# A helical minibinder on the putative HNH nuclease YajD

The starting design was a 63-residue, three-helix minibinder set against YajD, a putative HNH nuclease from Dorea. All structures and outcomes here were computed, and none was confirmed by experiment.

Target sequence: MAEWTKEKIKQLIAEDKLYRFYKSREWKELKEKVLKEFHNECLWCREKGIISKAEEVHHIQYVKKYPELALCEYYDYRGQRYRNLVPLCHDCHDRAHERMKYKKKKQVNEERW

Starting binder sequence: MSLIEKFFEAMDTGDIEKLEEISSEAERMIEEAKSSGEGFEFISLYAWAYFEAQEFLEEAKNQ

The predicted pose of the binder on its target:
Amino acid sequence: MAEWTKEKIKQLIAEDKLYRFYKSREWKELKEKVLKEFHNECLWCREKGIISKAEEVHHIQYVKKYPELALCEYYDYRGQRYRNLVPLCHDCHDRAHERMKYKKKKQVNEERW
Amino acid sequence: MSLIEKFFEAMDTGDIEKLEEISSEAERMIEEAKSSGEGFEFISLYAWAYFEAQEFLEEAKNQ
């Protein structure tokens, strides 16, 4: 029986304890698998023509919206299968997550501007 | 300039028209990569940019 079910992840999100999932053995093993599969090369830097070491794994379908995809390497969209987990360097990973924080912070800051 | 760079610049400025262009460009790049086999490894990036642009555009319409 899978320990990291959709229901469990939703509960962690509601309790602000999603860090427990990211510290799990299951996540760490999957992250390591993905990094190795891509030879520890940041995919987004590679698209820009730059070689950079990947140390993070990013969810294309983010966990808070799609908790059922937390441990899924792929997702289905319009009858096609796409990669869900991608290797990123720290900078690209931070940039992707700062986009979400920036968006929420910008709306609050616009009220003060 | 790469798709990811275009995306972050559009997001930083809140450029709705640019995000619409990026969403369409991402879809084209996915289909071209599927048909040609070139850039197949970047489809996940194009899909990410598509979904993020669509989410931003949807939020902009609701606010």

Helix 3 lay across the site, with its W48 among target W44, H58, I60 and A96 and its F51 against target Y75 and Y77. Helix 1 flanked it, meeting target W44, K48, R95 and R99. The loop before helix 3 rested on the target helix bearing L43, R46 and E47, while helix 2 reached target R78 and Y82. Every mutation below was made in the binder, and each round began from the running best.

## The amino terminus and the contacts around target R99

In round 1, S2K and E52D, when placed in the running best, shifted predicted binding very unfavorably. Binder S2 had only grazed target E47 and K48, whereas E52 had held target R99 through a salt bridge, a backbone hydrogen bond and side-chain packing. Aspartate keeps the charge with less reach, but the variant could not be placed reliably on the target, so its contacts offered no explanation.

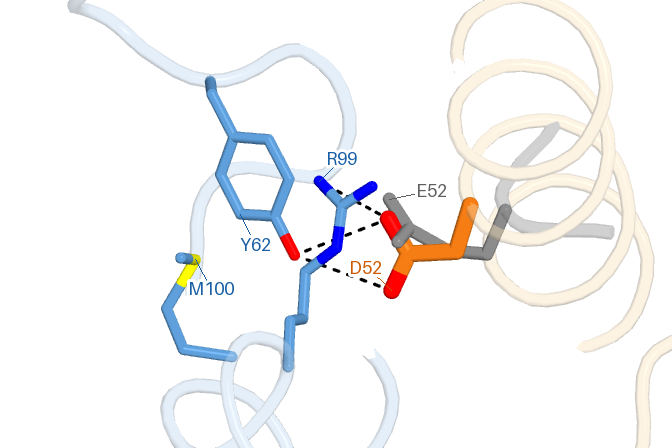
E52D is shown near target Y62, R99 and M100, with the old side chain gray, the new one orange and target residues blue. Only one of the repeated predictions is pictured each time, with dashes for its possible hydrogen bonds; the text counts only contacts that most of the models share.

In round 2, I4R with F7Y probably impaired binding. Like the isoleucine, binder R4 touched target W44. It added a salt bridge to target E47 but also brought positive charge close to target K48, which may have offset the gain. Binder Y7 only brushed target R99, as F7 had.

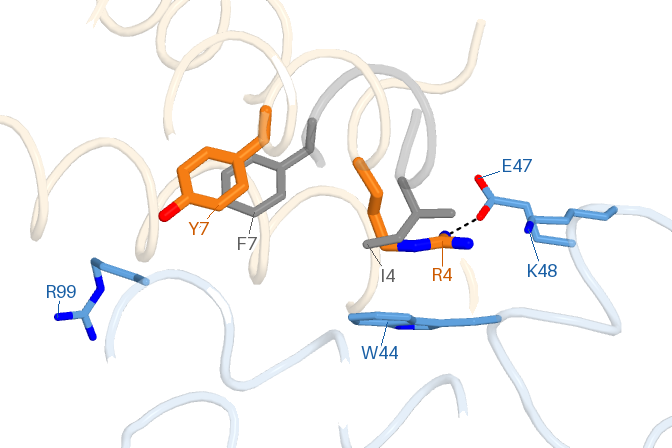
I4R and F7Y are shown with target W44, E47, K48 and R99.

## The central face of helix 3

According to the prediction, the M11E and W48Y variant of round 3 bound far worse than the running best. Binder M11 had leaned on target R99, and glutamate found no lasting partner despite its complementary charge. Binder Y48 still met target W44, H58 and I60 but no longer reached A96, suggesting that a single ring filled the pocket less completely.

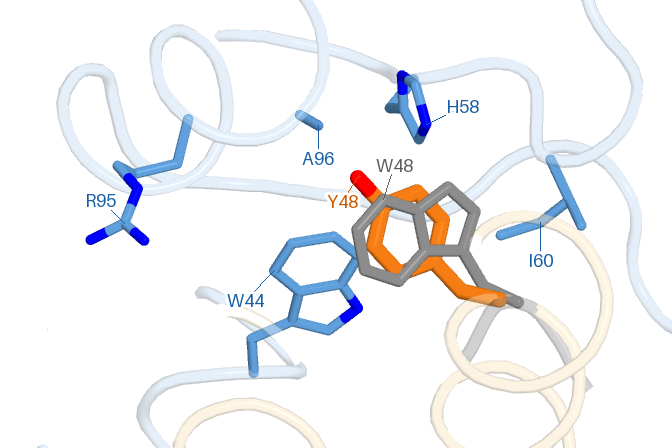
W48Y is shown among target W44, H58, I60, R95 and A96.

Versus the running best, the F51I and E52R variant of round 4 was probably a much weaker binder. Binder I51 stayed against target Y75 and Y77. Binder R52 gave up the glutamate's ties to target R99, now a like charge, and instead touched target Y62 and hydrogen-bonded to the backbone of target I60. Binder W48 also lost target W44, so the disturbance extended into the central pocket.

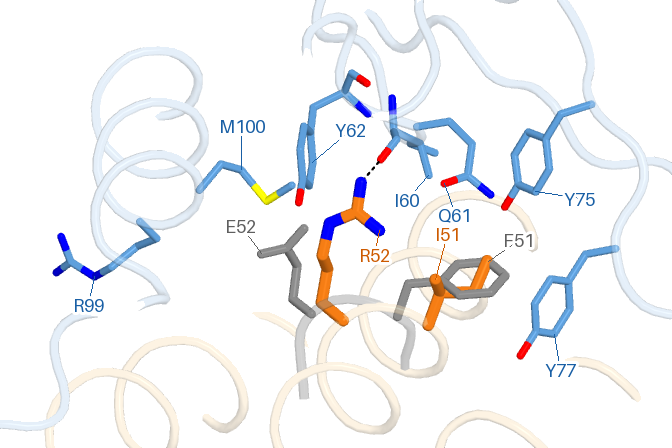
F51I and E52R are shown with target I60, Q61, Y62, Y75, Y77, R99 and M100.

In round 5, E52Q and F56L shifted predicted binding favorably, and this variant became the running best. Glutamine has glutamate's length without its charge, and binder Q52 still lay along target R99 and hydrogen-bonded to it. Binder L56 settled against that arginine, which F56 had hardly reached, while binder E55 took over the salt bridge. Sharing R99 among these residues may have helped, though neither mutation was tested alone.

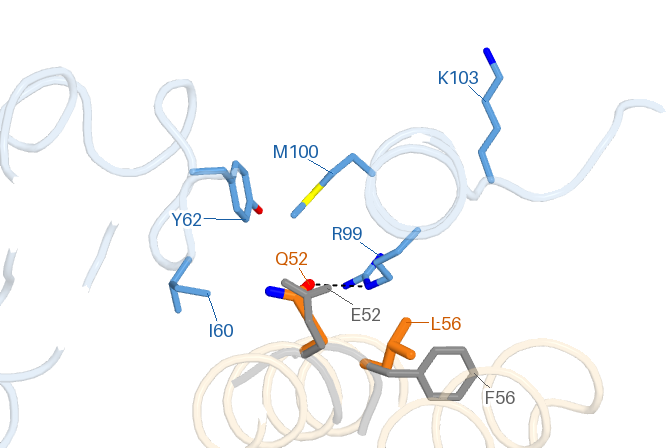
E52Q and F56L are shown with target I60, Y62, R99, M100 and K103.

In round 6, I43M with W48L probably impaired binding severely. Binder M43 kept target Y82 and added Q80. In the running best, binder W48 touched target W44, I60, A96 and R99 and hydrogen-bonded to H58, whereas leucine retained only I60. Being smaller and unable to donate a side-chain hydrogen bond, leucine seemed the likelier source of the loss.

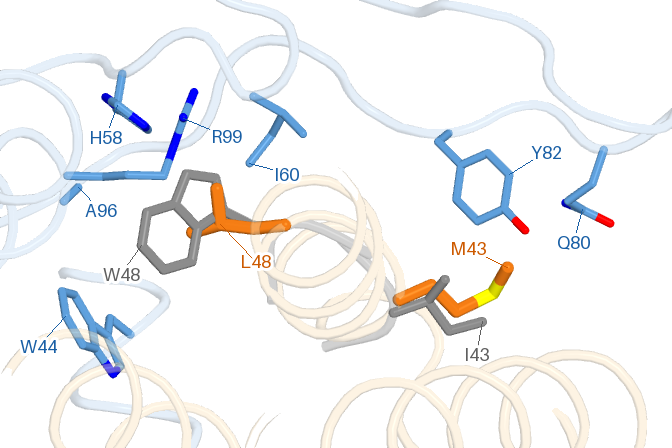
W48L and I43M are shown with target W44, H58, I60, Q80, Y82, A96 and R99.

According to the prediction, the W48M and L56Q variant of round 7 bound worse than the running best. Binder M48 reached target W44 and I60 but lost A96, R99 and the hydrogen bond to H58. The polar binder Q56 only skimmed target R99 and K103, and the binder shifted on the target. A flexible chain apparently could not stand in for the broad indole ring.

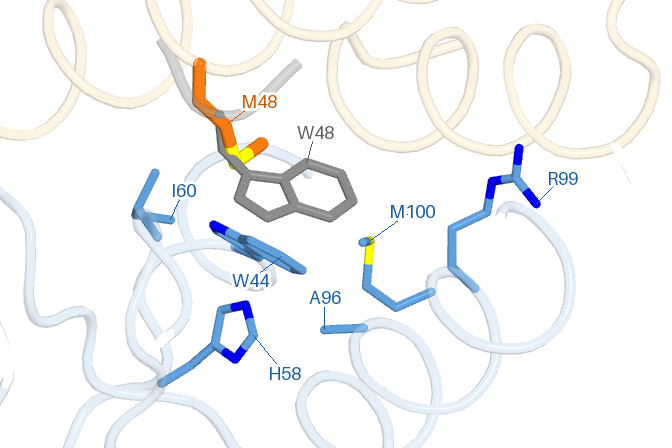
W48M is shown with target W44, H58, I60, A96, R99 and M100.

## The flanks of the central pocket

Versus the running best, the M11L and L45F variant of round 8 was probably a far weaker binder. Binder L11 preserved methionine's contact with target R99. Binder L45 had touched target W44 and E47, but phenylalanine kept only W44. Nearby, binder F42 lost target L43 and binder S44 lost target R83, as though the larger ring had pushed its neighbors away.

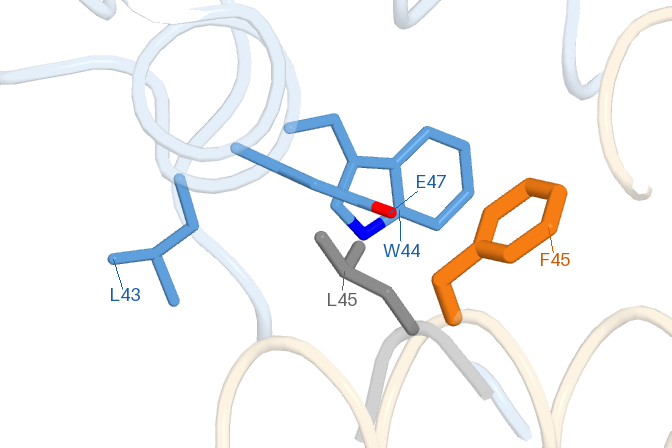
L45F is shown beside target L43, W44 and E47.

In round 9, F7Y and F51I shifted predicted binding sharply for the worse. Binder F7 touched target R99 in the running best, but tyrosine made no stable contact, and binder E55 and L56 also lost their ties to that arginine. Binder I51 kept target Y75 and Y77 but dropped Q61, possibly because a short, branched side chain could not reach it.

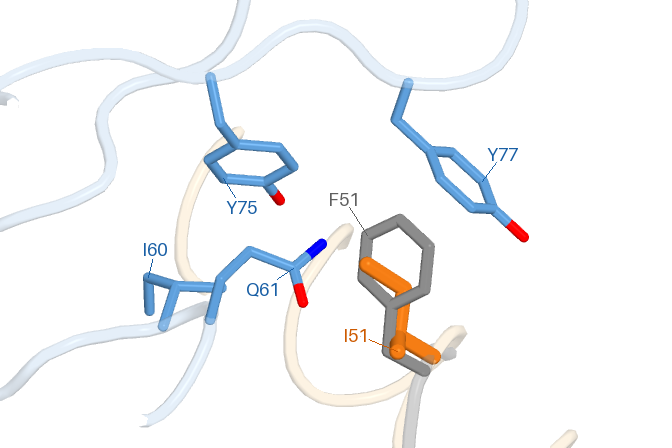
F51I is shown with target I60, Q61, Y75 and Y77.

In round 10, E41D with L45F probably weakened binding greatly. The shorter binder D41 preserved the salt bridge to target R46 and added a contact with target L43. Binder F45 again lost target E47, and binder F42 and S44 again parted from target L43 and R83. The same losses with a different companion mutation strengthened the inference that position 45 had little room for a ring.

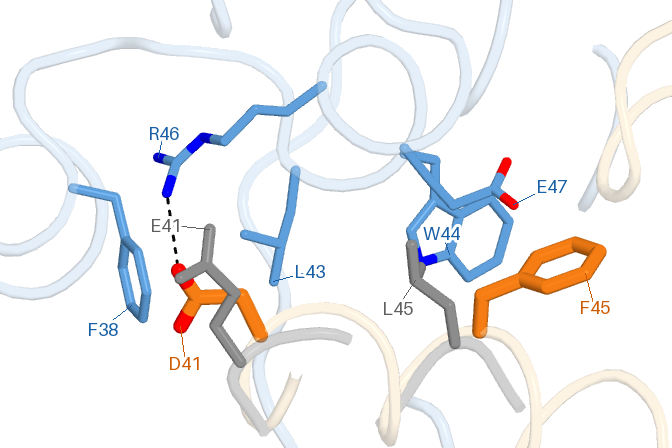
E41D and L45F are shown with target F38, L43, W44, R46 and E47.

According to the prediction, the D12Q and S44L variant of round 11 bound much worse than the running best. Neutralizing binder D12 removed its salt bridge to target R95. Binder S44 had touched only target R83, while leucine also reached F38, L43, I60 and V86. These extra hydrophobic contacts did not bring a better result. The lost salt bridge or crowding at position 44 could have been responsible, and binder M11's neighbor D12 was never changed alone to separate the two.

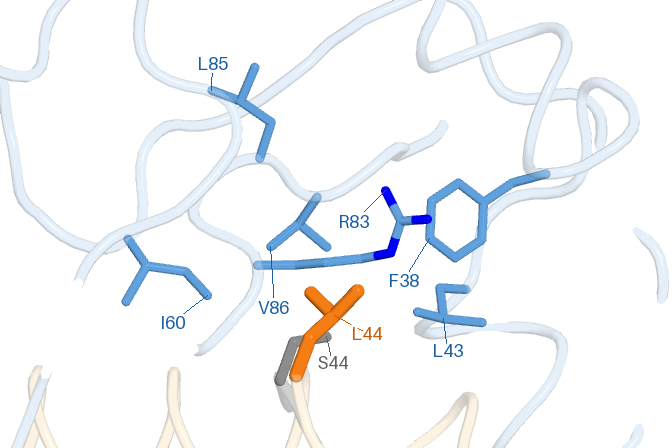
S44L is shown among target F38, L43, I60, R83, L85 and V86.

Versus the running best, the F8W and E59R variant of round 12 was probably a far weaker binder. Binder W8 extended phenylalanine's contact with target R95 to W44 and R99. Binder E59 had been at the fringe of target R99, and arginine placed a like charge near target K104. The binder moved, losing the hydrogen bond from its W48 to target H58 and the contacts of its Y50 with target Y77. Either added bulk or repulsion could have displaced it.

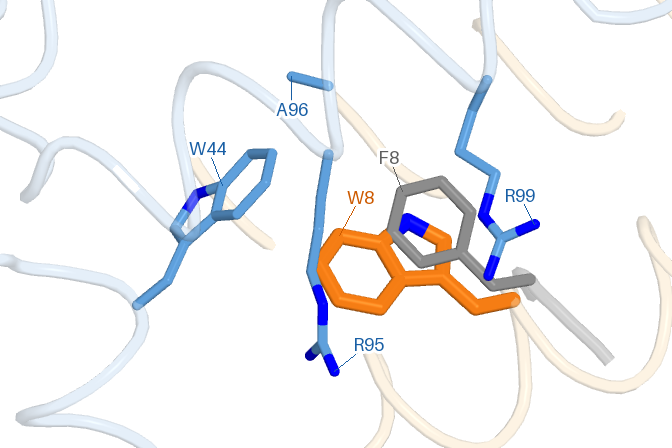
F8W is shown with target W44, R95, A96 and R99.

In round 13, E5M and L45V shifted predicted binding favorably, and both were carried forward. Binder M5 replaced a salt bridge to target K48 with packing against that lysine, whose long hydrocarbon stem can suit a nonpolar partner. The smaller binder V45 kept target W44 and E47 and gained L43, while binder S2 made new contacts with target E47 and K48. A compact residue at position 45 may have allowed a closer approach, consistent with the phenylalanine results.

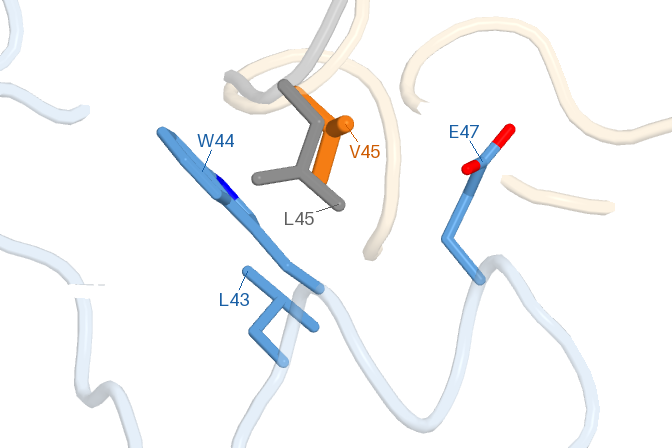
L45V is shown beside target L43, W44 and E47.

## The loop and the tyrosine-rich edge

In round 14, F42D with L56E probably impaired binding severely. Binder F42 had covered target L43, R46 and E47. Aspartate kept only L43 and put negative charge near E47, which also lost its hydrogen bonds to binder S2 and L3. Binder E56 exchanged leucine's packing against target R99 for a salt bridge and touched target M100, apparently without compensating.

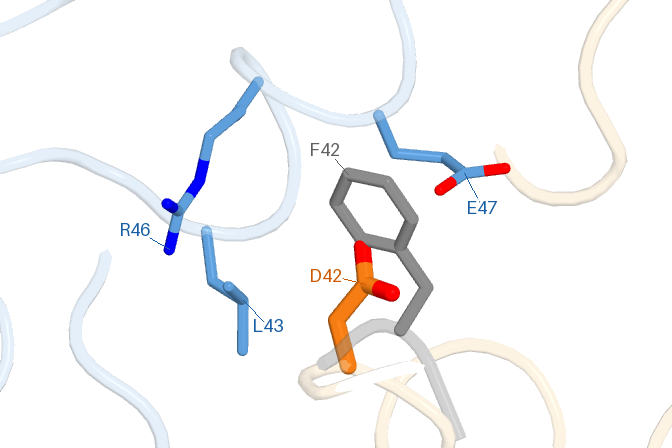
F42D is shown with target L43, R46 and E47.

According to the prediction, the F8L and Y50Q variant of round 15 bound worse than the running best. Binder F8 spanned target W44 and R95, but leucine reached only R95. Binder Y50 had rested against target Y77 and hydrogen-bonded to it, whereas glutamine found no consistent partner. Each mutation removed an aromatic surface, and either could have contributed.

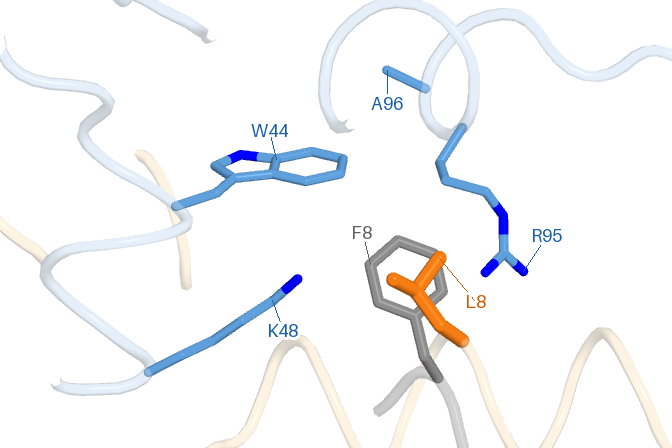
F8L is shown with target W44, K48, R95 and A96.

Versus the running best, the K34F and F51M variant of round 16 was probably the stronger binder, and it became the new running best. Binder F34 gave up lysine's hydrogen bond to target Y82 but lay against both Y82 and Q80. Binder M51 left target Y75 and Y77, kept Q61 and gained I60. The binder shifted, bringing its M11 and L56 onto target M100. This altered nonpolar fit may have outweighed the lost salt bridge between binder E27 and target R78.

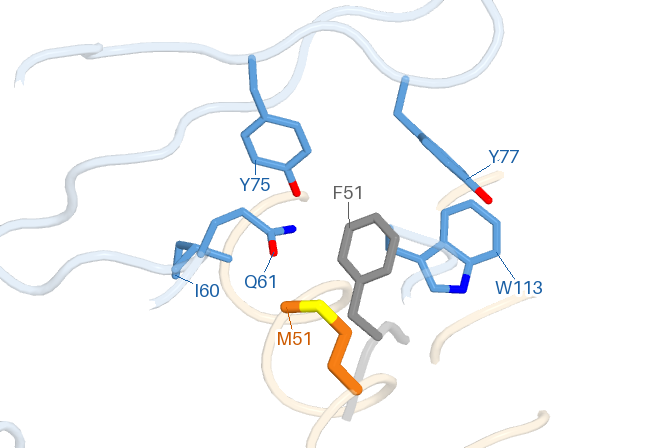
F51M is shown with target I60, Q61, Y75, Y77 and W113.

In round 17, F42H and I43A shifted predicted binding very unfavorably. Binder F42 had covered target L43, R46 and E47, and binder I43 had leaned on target Y82. Histidine is more polar and alanine much smaller, so hydrophobic surface was reduced at adjacent positions. No dependable bound structure emerged, however, leaving the cause uncertain.

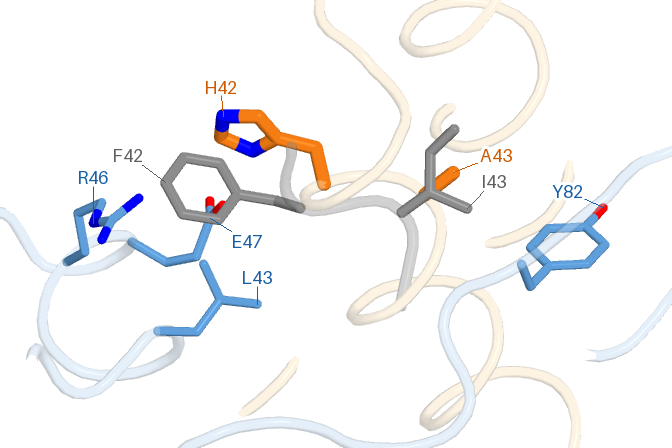
F42H and I43A are shown with target L43, R46, E47 and Y82.

## The interface as a whole

The best design overall came from round 16 and carried E5M, K34F, L45V, F51M, E52Q and F56L. It was predicted to bind far better than the start, and its interface was modelled with confidence.

Final binder sequence: MSLIMKFFEAMDTGDIEKLEEISSEAERMIEEAFSSGEGFEFISVYAWAYMQAQELLEEAKNQ

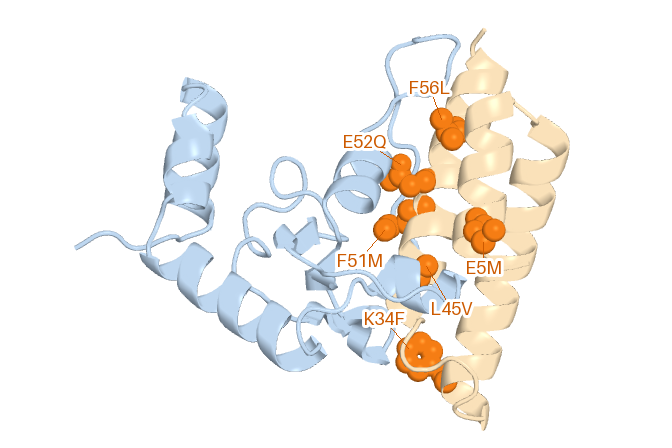
The whole final complex is shown with the target pale blue, the binder pale orange and the side chains that differ from the start as orange spheres.

Because mutations came in pairs, the preferences at single positions remained inferences. The predictions favored a core of binder aromatics: W48 in the pocket formed by target W44, H58, I60 and A96, F42 over target L43, R46 and E47, and F8 between target W44 and R95. Every variant that replaced one of these fared worse.

Around that core, the predictions favored nonpolar binder residues matched to the available space: compact valine at 45, flexible methionine at 51 against target I60 and Q61, F34 and I43 at target Y82, M5 along target K48, and M11 and L56 at target M100. Binder D12 and E41 supplied salt bridges to target R95 and R46. Neutral glutamine was accepted at binder position 52, although it was not among the final contacts.

The predictions disfavored a ring at binder position 45, isoleucine at 51, leucine at 44 and polar residues at 56. They also went against variants that set like charges beside target E47, K48 or K104. On this target, close nonpolar fit around the central tryptophan appeared to matter more than additional salt bridges or sheer bulk.